The target is the cell division protein SepF from TACK group archaea, possibly a single domain of it: MKASPLNELSDVDYVKEEVSTGNIVILKITPLARKSFDDTKKAIHELSEFVAGIDGDIARLGEERIVVAPSGVKIWREKAGRGSG

The starting design is a 93-residue minibinder: SKEREAARKLLGLSEEEFEELVKVLIAKASGKMSDEEFLKAIARVNKLIKEKNPNAELEVAFLVDKDGKPFVLIVDGKGNVIRLELEDYSFNQ

Here is the predicted structure of the unmutated complex.
């Protein structure tokens, strides 16, 4: 399990690599969010597609962080019945 | 264990309140709790943690690993992460 800052869009490559090896990454998104809302959206979208492809999961953790989970790991949310898996 | 006691104190829970959290995790792990029941139970626990820590920048995530074993991540405002697994939560056996 690793904690990492998201300083620029290309940092998603490191996150994908760590998650591919089975690590959970706690990603602080505020460094990039302060510089570029658009790049932050792109990063989260890219990570979302990535985890969907490996049967992992991704979820917001407070206002400053996201959790990116590897294959087979699920993050439980209060939103039962929403249809998102 | 030391990790269990540290987690309980960090979450601001009494021993009884922490035991209820552990019971929820055990019930989920043993298949005695439906997904819907689990979501409701962790929602209550999260609310309690927030009430006990109204000014703390403390975030808690409930996860299940690929083997179906629940665990908890506790993240403080500085980004320090504590991972608590079922065996760290168990009462003395």
């Amino acid at each position: 399990m690793k904690a990492s800052p998201l300083n620029e869009l290309s940092d998603v490559d490191y996150v994908k690599e760590e998650v591919s090896t089975g690590n959970i990454v706690i990603l602080k998104i505020t460094p990039l969010a302060r510089k570029s809302f658009d790049d932050t959206k792109k990063a989260i979208h890219e990570l979302s597609e990535f985890v969907a492809g490996i049967d992992g999961d991704i979820a917001r953790l407070g206002e400053e962080r996201i959790v990116v989970a590897p294959s087979g790991v699920k993050i439980w949310r209060e939103k039962a019945g929403r249809g998102s898996g | 264990s030391k990790e269990r006691e540290a987690a309980r104190k960090l979450l601001g829970l009494s021993e009884e309140e922490f035991e209820e959290l552990v019971k929820v995790l055990i019930a989920k792990a043993s298949g005695k709790m439906s997904d819907e029941e689990f979501l409701k139970a962790i929602a209550r626990v999260n609310k309690l943690i927030k009430e006990k820590n109204p000014n703390a920048e403390l975030e808690v995530a409930f996860l299940v690993d690929k083997d179906g074993k629940p665990f908890v991540l506790i993240v403080d405002g500085k980004g320090n992460v504590i991972r608590l697994e079922l065996e760290d939560y168990s009462f003395n056996q």

All structures and binding effects here are computed, not measured. The binder's first strand pairs with the backbone of target K74 and W76, while its second and third helices rest against target W76. Its second and third strands cover a largely nonpolar patch that includes target M1, I24, I26 and L61. Each variant mutates the binder's parent sequence, the best design so far.

Binder E59 lies against target L61 and G62, V64 pairs with target K74, and V75 covers target I26, L61 and R65. What does E59I/V64L/V75D do?

Prediction: It is computed to be strongly unfavorable. No reliable pose emerges, possibly because D75 puts a charge against nonpolar side chains.

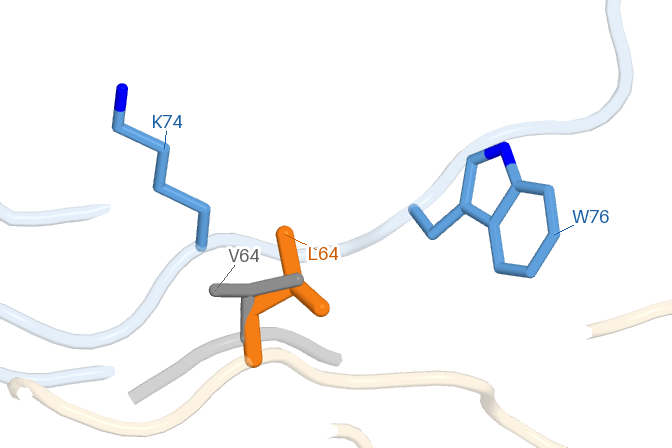
V64L near target K74 and W76, with the old side chain gray, the new one orange and target residues blue. Dashes in these pictures mark polar contacts in a single prediction; some don't hold up in repeat predictions, and the text doesn't count them.

Binder L39 and A43, in helix 3, touch target W76 and E78 respectively, and F71 meets target I24. How does L39M/A43K/F71Y fare?

Prediction: The modelled interface deteriorates. None of the new residues holds a steady contact, and their effects cannot be separated.

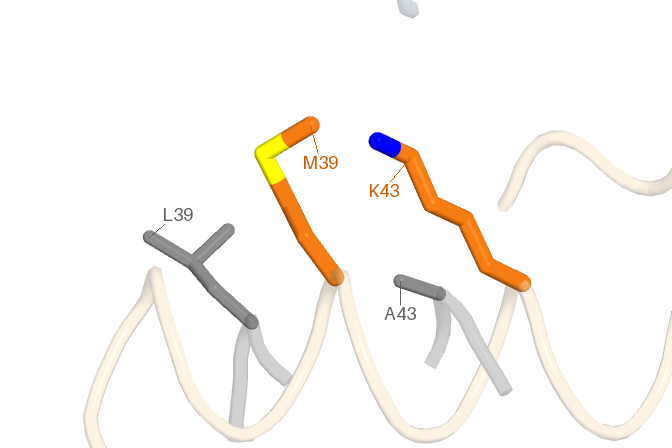
L39M and A43K, with the old binder laid onto the new pose.

In strand 1, binder E59 touches target L61 and G62, F62 pairs with target W76, and D65 grazes target G72 and V73. What follows from E59F/F62H/D65E?

Prediction: The calculation heavily disfavors it. The binder has no dependable placement, perhaps because its pairing strand is disturbed.

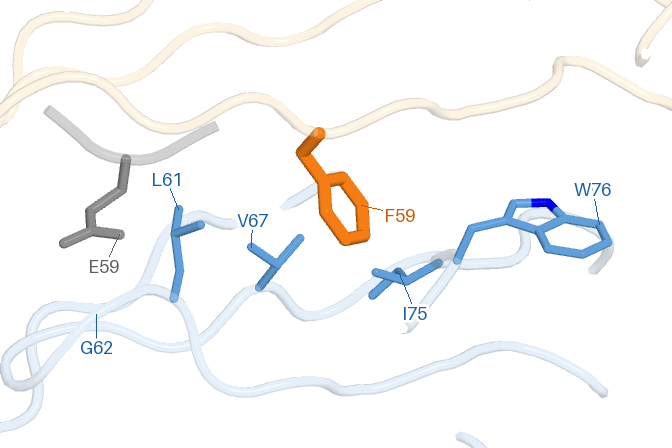
E59F laid onto the earlier pose, with target L61, G62, V67, I75 and W76.

Binder F38 rests on target W76, F62 bonds to that residue's backbone, and R83 brushes target M1. What about F38L/F62Q/R83L?

Prediction: The modelled interface deteriorates sharply. No pose is trustworthy, and replacing two aromatic rings near the tryptophan may unsettle the packing.

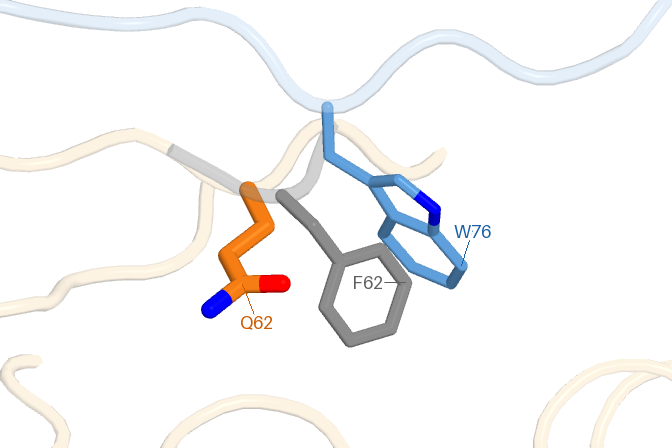
F62Q beside target W76.

Binder D35, in helix 3, touches target W76, and V60 skims target L61. Does D35E/V60P help?

Prediction: It is computed to be unfavorable. Binder E35 sits near the like-charged target E78, and L39, I42 and A43 lose their contacts. Repulsion may outweigh the gains, which include a salt bridge from binder K28 to target E78.

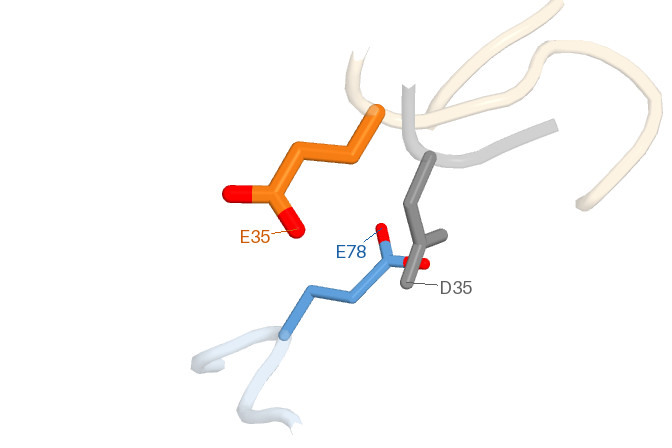
D35E and target E78, with the old binder laid onto the new pose.

Binder A7 has no steady target contact, while I42 meets target W76 and A43 meets target E78. What comes of A7L/I42L/A43K?

Prediction: The calculation disfavors it. Binder K43 still touches target E78, but L42 hardly reaches target W76, suggesting looser packing around the ring.

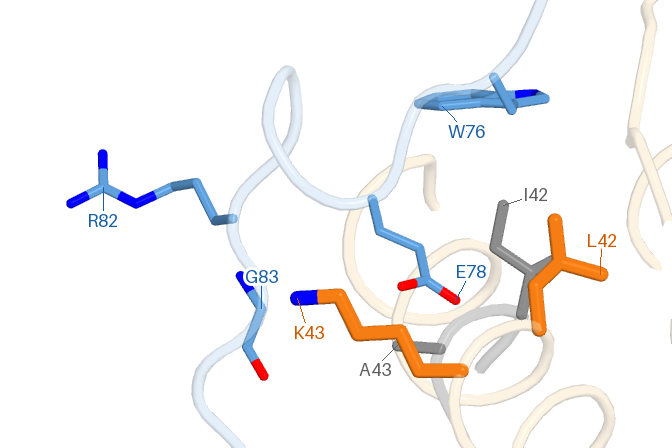
A43K and I42L with target W76, E78, R82 and G83.

Binder D35 contacts target W76, loop residue K66 contacts target G72, and D76 grazes target R65. How does D35I/K66Q/D76W compare?

Prediction: The modelled interface deteriorates. Binder Q66 adds a backbone hydrogen bond to target G72, but positions 35, 39 and 42 leave target W76. The ring may be left poorly covered.

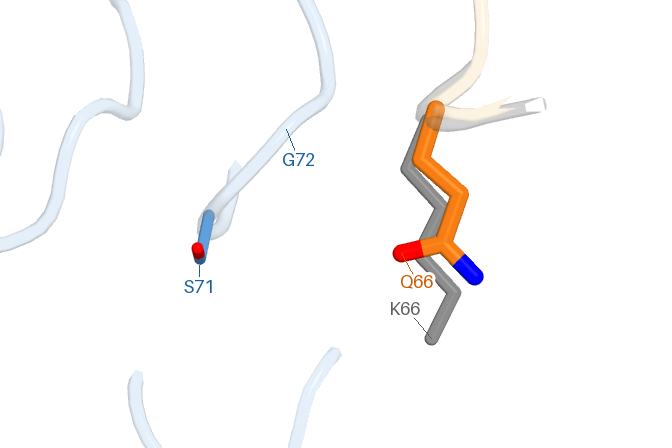
K66Q beside target S71 and G72.

Binder I42 leans on target W76, V60 skims target L61, and F62 pairs with target W76. What is the effect of I42L/V60P/F62H?

Prediction: It is strongly disfavored by the calculation. No credible pose forms. Proline lacks an amide hydrogen and may distort the strand, though it allowed a pose in D35E/V60P.

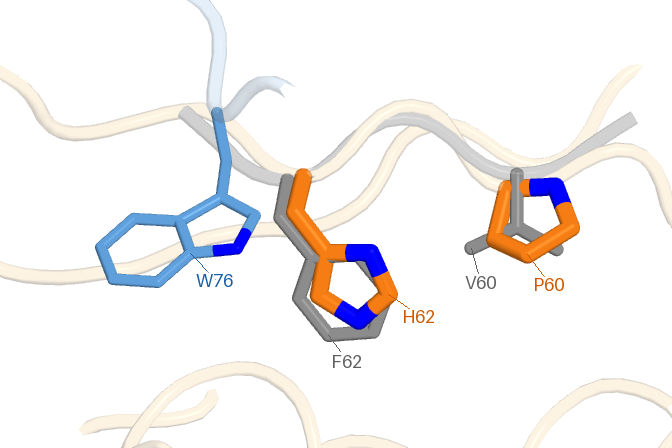
F62H and V60P near target W76.

Binder L63 sits against target V73 and I75, D65 grazes target G72 and V73, and V81 covers target M1. What happens with L63F/D65S/V81S?

Prediction: It is computed to be very unfavorable. The binder docks differently, with F63 and S65 off the target. Phenylalanine may be too bulky here, and serine offers methionine little nonpolar surface.

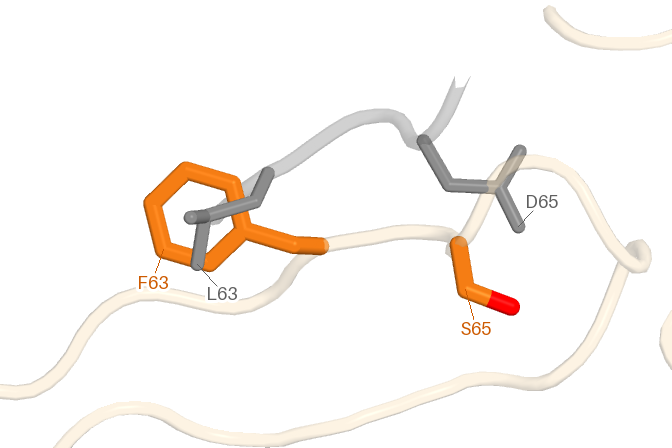
L63F and D65S, with the old binder laid onto the new pose.

Binder K66 touches target G72, L73 lies on target M1, and G77 brushes target R65. Where does K66N/L73W/G77S lead?

Prediction: The modelled interface deteriorates greatly. The pose becomes uncertain, conceivably because tryptophan overfills the leucine's space.

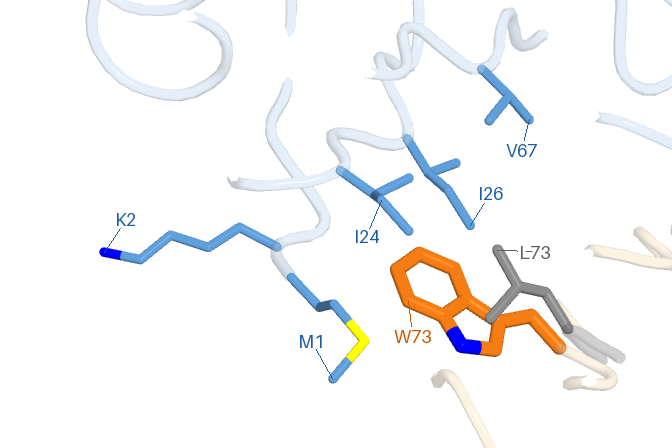
L73W among target M1, K2, I24, I26 and V67.

Binder V60 skims target L61, and F62 hydrogen-bonds to target W76 through its backbone. What does V60M/F62G do?

Prediction: It is favored by the calculation and becomes the parent sequence. Binder G62 keeps the backbone bond, while M60 still only skims target L61. Target W76 trades binder L39 and I42 for L25 and A29 in helix 2. Removing the phenyl ring plausibly makes room for the tryptophan, although neither mutation is tested alone.

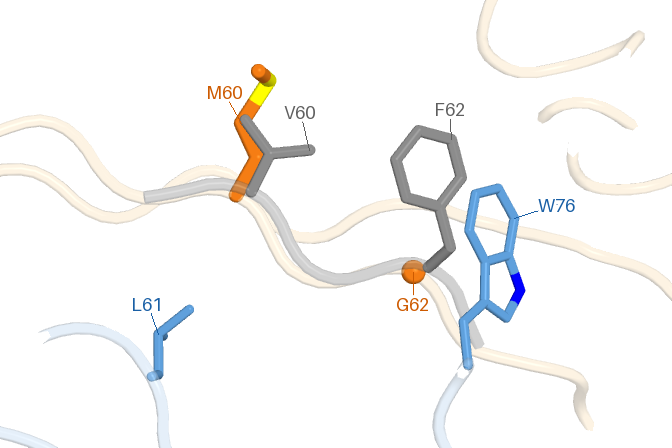
F62G and V60M with target L61 and W76.

Binder A29 now touches target W76, G62 pairs with it, and K66 meets target G72. How does A29R/G62F/K66P fare?

Prediction: It is computed to be highly unfavorable. Binder F62 keeps its backbone bond, but L25 and R29 are off target W76, and L63 loses a hydrogen bond to it. The larger side chains probably crowd the ring out.

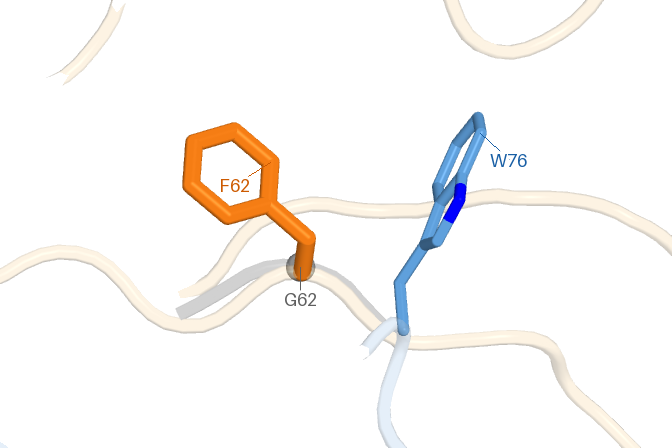
G62F beside target W76.

Binder E57 lies near the like-charged target E64, G77 brushes target R65, and R83 brushes target M1. What follows from E57D/G77D/R83T?

Prediction: The modelled interface is essentially unchanged, and the parent sequence stays. Binder D57 retains the charge conflict, and the other contacts remain marginal, suggesting that these positions contribute little.

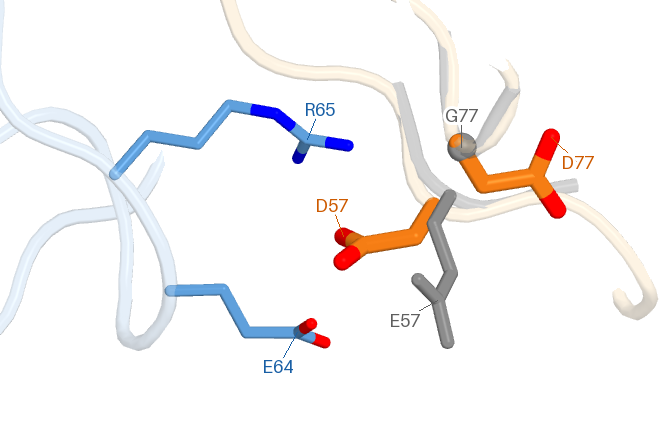
E57D and G77D with target E64 and R65.

Binder E59 rests on target L61 and G62, and F71 on target I24. Does E59N/F71Y help?

Prediction: The calculation disfavors it. Binder Y71 keeps its contact, but N59 scarcely reaches its partners and V75 leaves target I26. Asparagine may be too short for this spot.

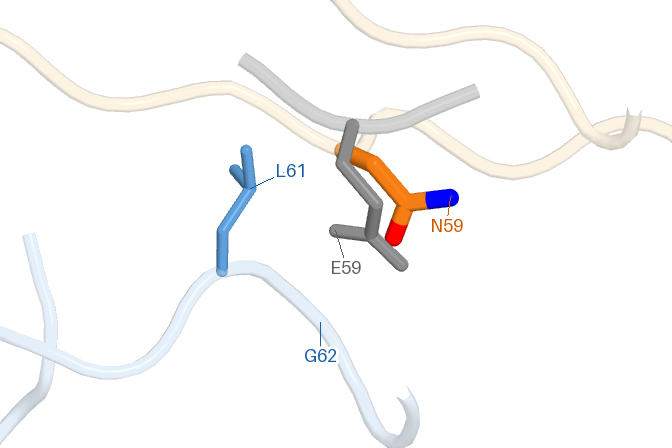
E59N beside target L61 and G62.

Binder L25 lies against target W76, D65 grazes target G72 and V73, and G79 skims target A3 and R65. What about L25Q/D65N/G79A?

Prediction: It is computed to be strongly unfavorable. No reliable pose remains, perhaps because polar glutamine makes a poor wall for the tryptophan.

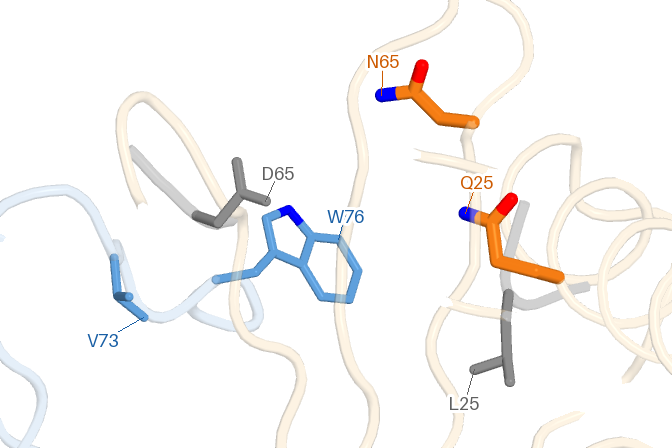
L25Q and D65N with target V73 and W76.

Binder L39 now contacts target E78, and G62 pairs with target W76. What comes of L39Y/G62S?

Prediction: The modelled interface deteriorates. Binder Y39 hydrogen-bonds to the backbone of target K79. Target W76 gains contact with binder S62, F38, V64 and P70, but loses L86 and the hydrogen bond from L63. Even serine may be enough to displace the ring.

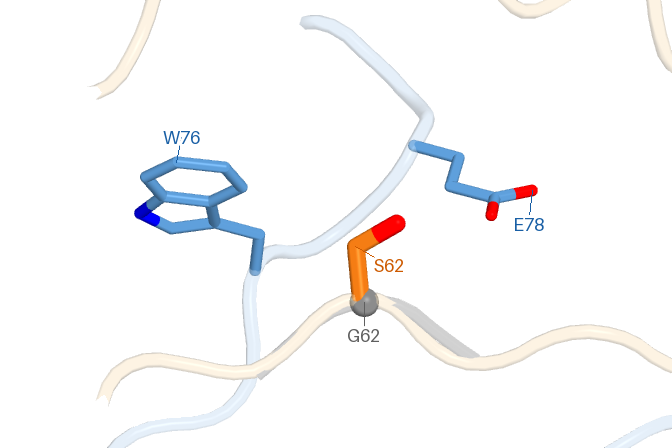
G62S with target W76 and E78.

Binder K2 in helix 1, N46 in helix 3 and L58 in strand 1 make no steady target contact. How does K2P/N46Q/L58Y compare?

Prediction: It is computed to be favorable and becomes the parent sequence. The new residues also lack steady contacts, so any effect is presumably indirect. Binder K28 gains a salt bridge to target E78, and E57 no longer sits close to target E64.

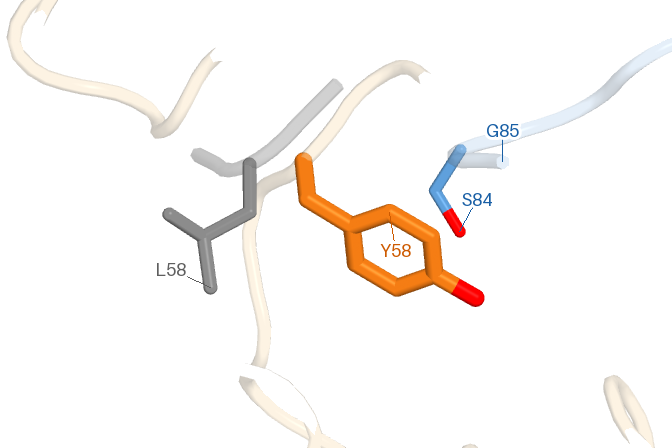
L58Y near target S84 and G85.

The best design carries K2P/N46Q/L58Y/V60M/F62G and is strongly favored over the start, with a confidently predicted interface: SPEREAARKLLGLSEEEFEELVKVLIAKASGKMSDEEFLKAIARVQKLIKEKNPNAEYEMAGLVDKDGKPFVLIVDGKGNVIRLELEDYSFNQ

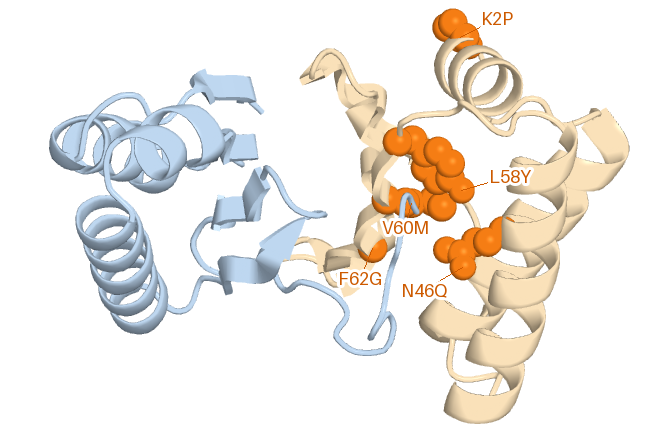
The final complex, with the target pale blue, the binder pale orange and side chains that differ from the start as orange spheres.

The predictions favor a binder that pairs backbones with target K74 and W76, using positions 62 to 64, and leaves room for the tryptophan. That means glycine at binder 62, a small residue at 29, and leucines at 25 and 86 against the ring. Binder K28 supplies a positive partner for target E78.

Elsewhere, they favor nonpolar side chains of the original size: binder L63 on target V73 and I75, F71 on target I24, L73 and V81 on target M1, and V75 on target L61 and R65. Binder 59 seems to need enough length to reach target L61 and G62.

The changes to avoid appear to be added bulk at binder 29, 62, 63 or 73, polar residues at 25, 75 or 81, and proline within the pairing strand. Each appears only alongside other mutations, so these cautions remain inferences.